# Editing a nanobody against a Variovorax monooxygenase

The target is an antibiotic biosynthesis monooxygenase from Variovorax, possibly one domain of the full protein.

Target sequence: MIIVTGHAIAREGADEAMQKLAVEHVLRSRAEPGCVSHEVCRDVQQPQRFVFVERWRDMAALQAHFQVEASRQFAKSMAQLSDGRPEMAIYQAEAVKLA

The site runs along a helical stretch from E16 to A31 and takes in loop residues E32, P33 and V68. The binder is a 120-residue nanobody, numbered sequentially rather than by an antibody scheme.

Starting binder: QVQLVESGGGLVQAGGSLRLSCAASGSISSIVAIGWYRQAPGKQREVVATSFKDGSTYYADSVKGRFTISRDNDKNTVDLQMNNLKPEDTADYYCRAGGLGGTLKAYEYWGQGTQVTVSS

Folding the sequences together gives this model.
Amino acid sequence: MIIVTGHAIAREGADEAMQKLAVEHVLRSRAEPGCVSHEVCRDVQQPQRFVFVERWRDMAALQAHFQVEASRQFAKSMAQLSDGRPEMAIYQAEAVKLA
Amino acid sequence: QVQLVESGGGLVQAGGSLRLSCAASGSISSIVAIGWYRQAPGKQREVVATSFKDGSTYYADSVKGRFTISRDNDKNTVDLQMNNLKPEDTADYYCRAGGLGGTLKAYEYWGQGTQVTVSS
């Protein structure tokens, strides 16, 4: 399983636009093959900070997601609305059972 | 509130065809994606076909060339034409719609499902 984490800080006055863009991206991404989950949240301690958490079946599914034109446009639009550069980290992960 | 109602499921011989229909009722300010998922016994739910707001479509590799999604915005319906059906297509088929409300709140709705059984 692939886990993706990301965050972006909305510049002053851009948080409504960023929220709309982020929610549309999440809904679109959830409809792609191999998307296990895709979520966006606002950081309650830093409300201008948007946090993404994604789960993808495998790296092939995530690579296909990066090739979707709407996803590429989302990345460009997010950079335009952000204070600083958005960040992303990709992890190979396996669920751990608590016994 | 939006309700999704699937129809068109049933029993069909391998090589046959079925047409599934999903009717959306109620109001959604903006639909981002609407389409079909399936879940076979003992398997995870998977996307089959999606129609996106921009007019683009997506098909799972296992159904490309056999299934066609079509959307009628006037009737608020999305149909799945399933041709050359195989036993592997046996599953519960679910309609799913996701959209954005006027307050930027996301909405996601699932239908109750329609059973498709493909006998060999």

Every structure and binding outcome here is a computer prediction, not a measurement. Each variant is built from, and compared with, the working design, the best one so far. Edits always refer to binder residues.

## T50S and A106G

Q: How do T50S and A106G affect predicted affinity?

A: It increases, and both edits enter the working design. In CDR2, S50 keeps threonine's packing and backbone hydrogen bond with target A31. In CDR3, G106 grazes target V23 and L27, as alanine does. Framework V47 gains contact with target A31, perhaps because smaller residues allow a closer fit, but neither edit can take sole credit.

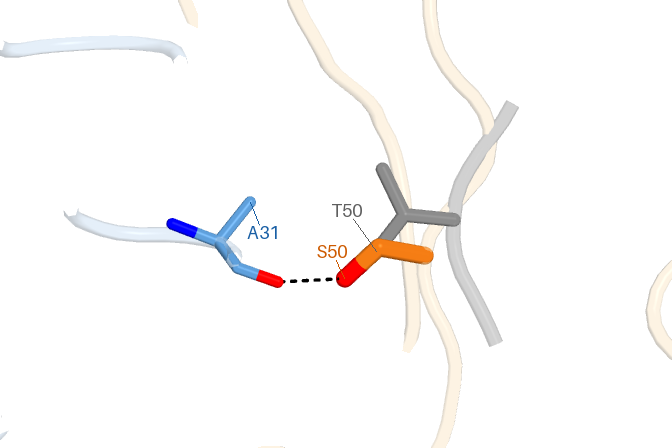
T50S beside target A31, with the old side chain gray, the new one orange and target residues blue. The close-ups each come from a single predicted structure, whose polar contacts are dashed; the text goes by what most predictions agree on, which may be fewer bonds.

## Y59K and E108G

Q: Is the Y59K, E108G variant expected to bind worse?

A: Yes, far worse, with no reliable pose. Y59 in CDR2 only brushes target P33, whereas E108 in CDR3 rests on target L27 and R30 and forms a salt bridge with the arginine. Glycine cannot pair with that charge, a likely cause, though the edits are not separated.

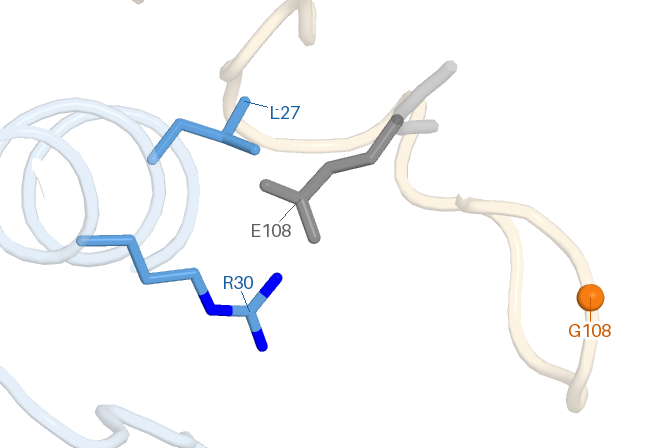
E108G near target L27 and R30, overlaid on the working design's pose.

## S30G and S50T

Q: What happens to modelled affinity with S30G and S50T?

A: It falls sharply, and the binder's placement becomes uncertain. S30 in CDR1 has no lasting target contact, while S50 hydrogen-bonds to target A31. Threonine makes that same bond in the starting design, so the contacts do not explain the drop.

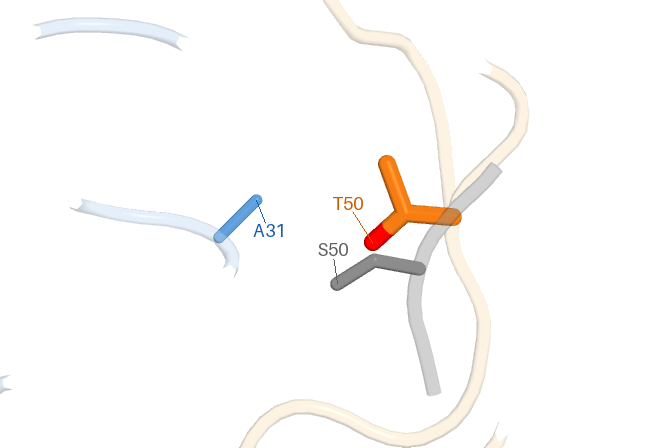
S50T beside target A31.

## V32I and Y59V

Q: Would V32I with Y59V be a predicted gain or loss for binding?

A: A loss. In CDR1, the larger I32 keeps valine's contacts with target L27 and R28 and adds E24. However, V59 gives up tyrosine's light touch on target P33, and neighboring binder Y58 loses target V68. Weaker packing on the loops may outweigh the added helix contact.

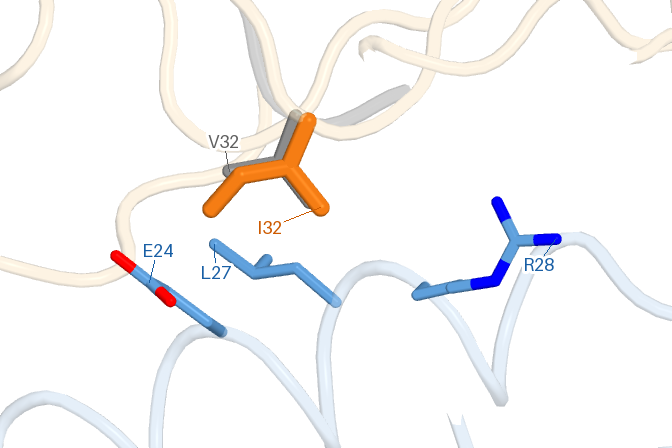
V32I with target E24, L27 and R28.

## S50T and K53I

Q: What is the computed effect of S50T and K53I on affinity?

A: It decreases greatly, leaving no dependable pose. S50T adds a methyl group beside target A31, and K53I removes a CDR2 positive charge that sits at the edge of target E24. Either could matter, though both variants restoring T50 fare badly.

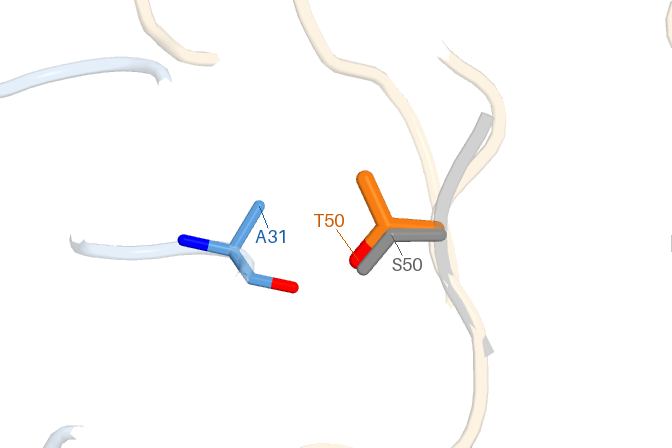
S50T beside target A31, overlaid on the working design's pose.

## L100I

Q: Is the L100I variant predicted to bind worse?

A: Yes, much worse, without a settled pose. L100 lies against target K20, V23 and E24 in the starting design but has no consistent contact in the working design, so contacts offer little explanation. Isoleucine branches closer to the backbone and might disturb the shape of CDR3.

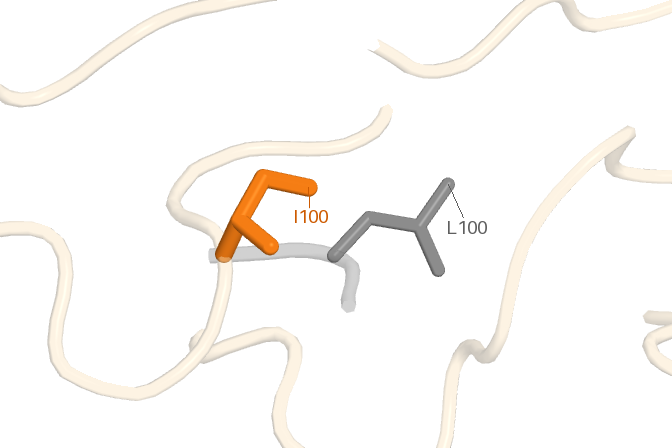
L100I, with no target residue close enough to draw.

## A33V

Q: What happens to predicted affinity when A33V is introduced?

A: It falls. In CDR1, alanine skims target L27 and A31. Valine presses more firmly on L27, but binder V47 and S50 both lose their packing on target A31. In this setting, the added bulk seems to trade one contact for others.

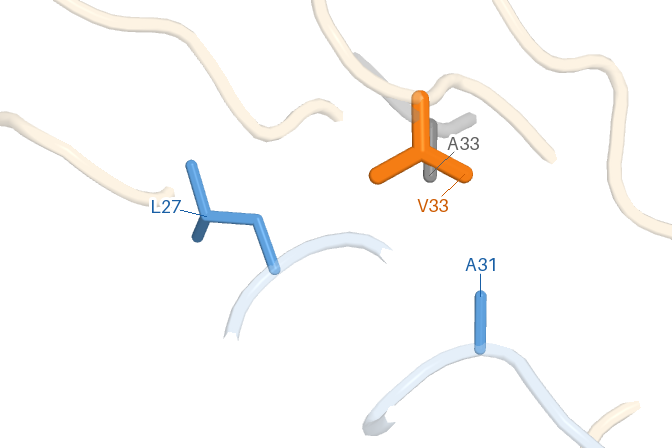
A33V with target L27 and A31.

## L104F and G106F

Q: Would L104F with G106F be a gain or a loss in modelled binding?

A: A loss. Within CDR3, L104 lies on target K20, whereas F104 meets E16 instead. F106 turns glycine's glancing contact with target V23 into real packing. The two rings find partners, but may fit the helix less well overall.

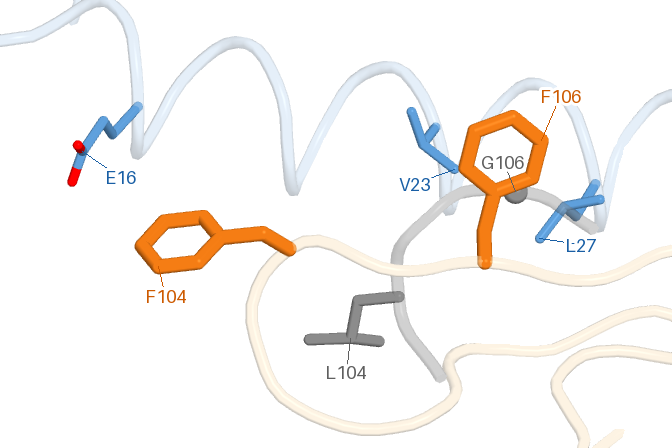
L104F and G106F with target E16, V23 and L27, the old binder overlaid on the new pose.

## Y59N and G106K

Q: How do Y59N and G106K change expected affinity?

A: It decreases. N59 brushes target P33 just as tyrosine does, while K106 loses glycine's light contact with target V23 and L27. Binder Y107 gains packing on that hydrophobic pair, but binder V47 loses target A31. That loss may matter, as it also accompanies the decline with A33V.

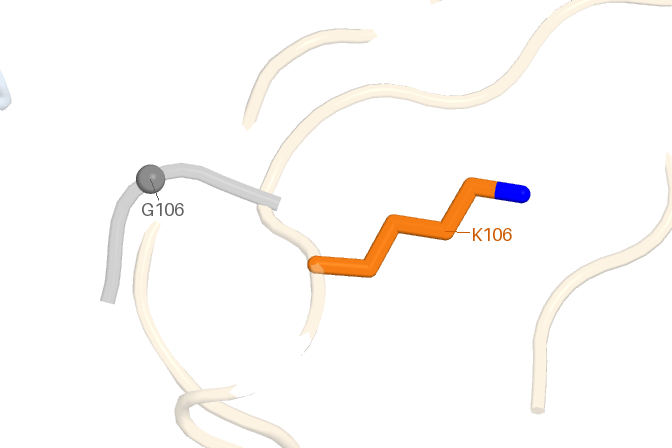
G106K, with the old binder overlaid on the new pose and no target residue close enough to draw.

## E108Y

Q: Is the E108Y variant going to bind worse in the model?

A: Yes, far worse, and no convincing pose emerges. Tyrosine offers surface for packing on target L27 but cannot replace glutamate's salt bridge to target R30. Together with the E108G variant, this single edit suggests that the negative charge matters.

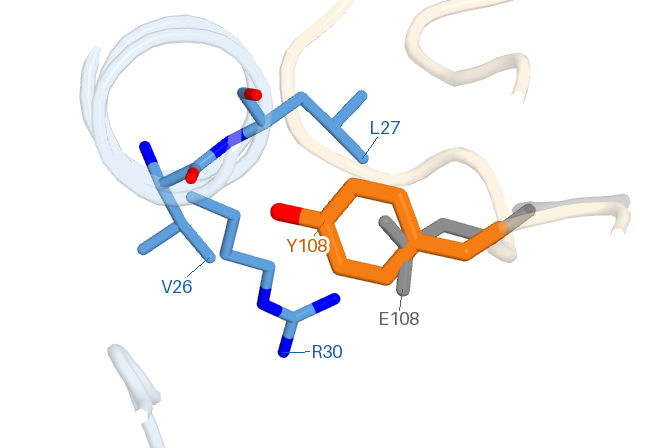
E108Y near target V26, L27 and R30, overlaid on the working design's pose.

## Y58F

Q: What does Y58F do to computed affinity?

A: It falls. This CDR2 edit removes only a hydroxyl group, and both rings lie against target E32, P33 and V68. The unchanged contacts leave the decline unexplained.

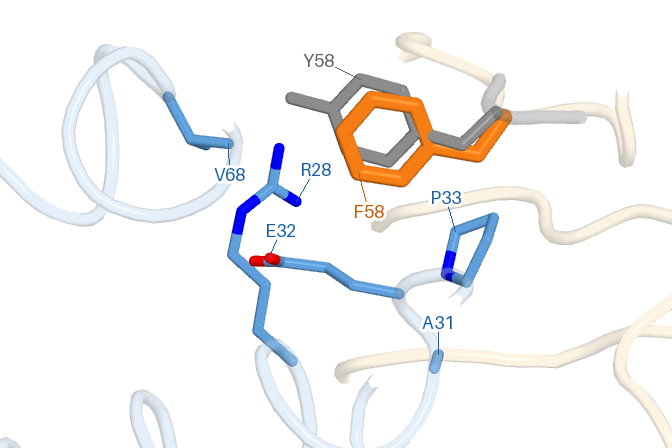
Y58F with target R28, A31, E32, P33 and V68.

## L104M

Q: Would L104M be a gain or a loss for predicted binding?

A: A loss. Leucine packs against target K20, while the more flexible methionine only grazes E16, Q19, K20 and V23. One firm contact appears to be worth more here than several faint ones.

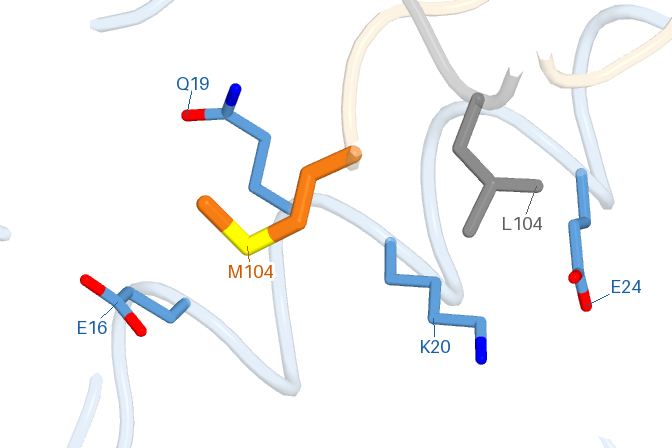
L104M with target E16, Q19, K20 and E24.

## A33V and Y58M

Q: What is the effect of A33V and Y58M on modelled affinity?

A: It increases greatly, and both edits join the working design. V33 packs on target L27 and A31, which alanine only skims, and M58 keeps tyrosine's contacts with target E32, P33 and V68. Since A33V alone is unfavorable, the gain comes from methionine or from the pairing. A flexible side chain at 58 may let valine settle in.

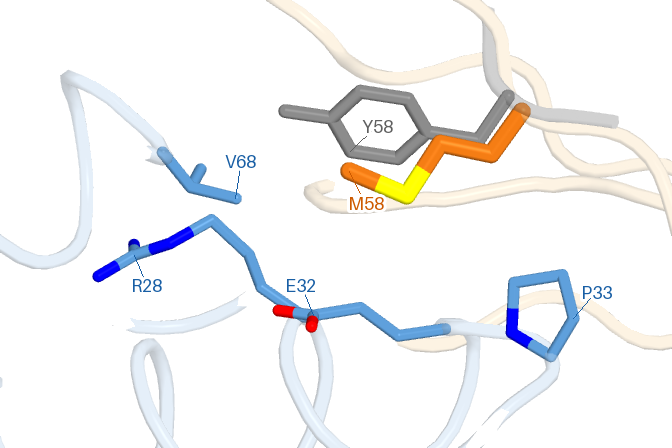
Y58M with target R28, E32, P33 and V68.

## M58S

Q: Is the M58S variant expected to bind worse?

A: Yes, far worse. Serine gives up methionine's packing on target E32, P33 and V68 and merely brushes A31. Binder V33 and S50 also lose their packing on target A31. Position 58 apparently needs enough length to cover the loops and support nearby contacts.

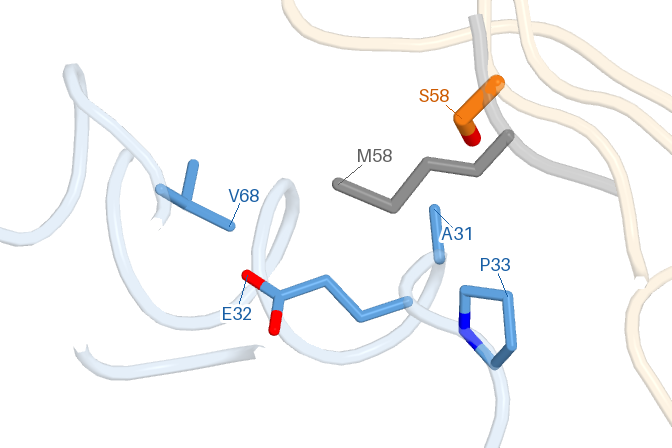
M58S with target A31, E32, P33 and V68.

## S50G and Y107L

Q: What happens to predicted affinity with S50G and Y107L?

A: It drops steeply, with no trustworthy pose. S50G removes the side chain at the hydrogen-bonded contact with target A31. In CDR3, Y107L replaces a ring that covers target V23 and L27. Either change could be responsible.

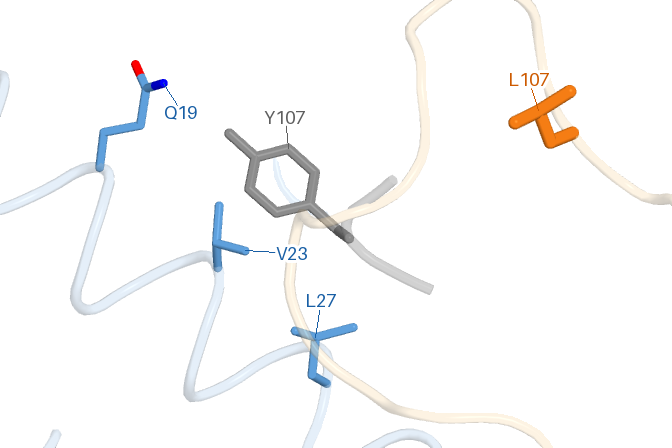
Y107L near target Q19, V23 and L27, overlaid on the working design's pose.

## G99A

Q: Would G99A be a computed gain or loss for binding?

A: A gain, and the edit is kept. Both residues only graze target L27, but binder L104 gains packing on target E16 and Q19, plus a hydrogen bond from its backbone to Q19. Alanine may restrain CDR3 in a shape that seats L104 better.

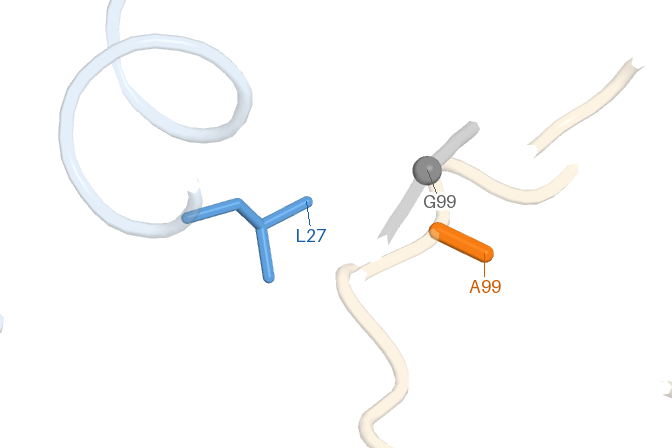
G99A beside target L27.

## What the target wants

The best design overall carries A33V, T50S, Y58M, G99A and A106G. It is predicted to bind far better than the starting design, and its interface is modelled with confidence.

Final binder: QVQLVESGGGLVQAGGSLRLSCAASGSISSIVVIGWYRQAPGKQREVVASSFKDGSTMYADSVKGRFTISRDNDKNTVDLQMNNLKPEDTADYYCRAGALGGTLKGYEYWGQGTQVTVSS

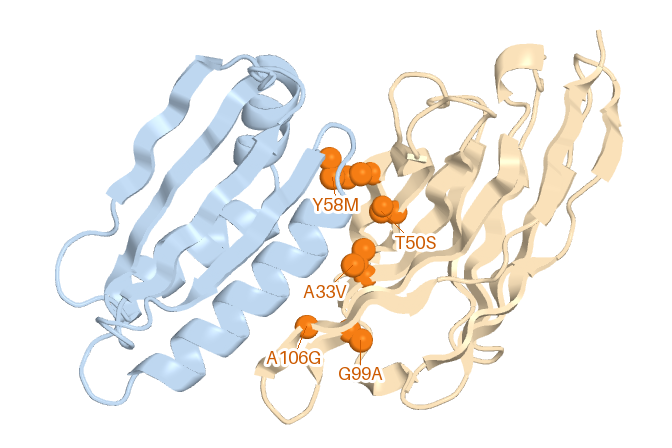
The final complex, with the target pale blue, the binder pale orange and the changed side chains as orange spheres.

Around target A31 and the loops, the predictions favor a small hydrogen-bonding serine at binder position 50 and a long, flexible methionine at 58, paired with valine at 33. Binder V47 and F52 complete the packing around A31.

Along the helix, they favor an acidic residue at 108 to pair with target R30, whose backbone also hydrogen-bonds to binder Y37. Binder V32 covers target L27 and R28, and leucines at 100 and 104 cover the stretch from target E16 to E24, apparently helped by alanine at 99.

They disfavor removing the charge at 108, shortening 58 to serine, and swapping L100 for isoleucine or L104 for methionine. Large residues at 106 and a return to threonine at 50 also look unfavorable, though these appear only alongside other edits. Variants that lose packing on target A31 consistently fare worse in the model, even when they gain contacts elsewhere.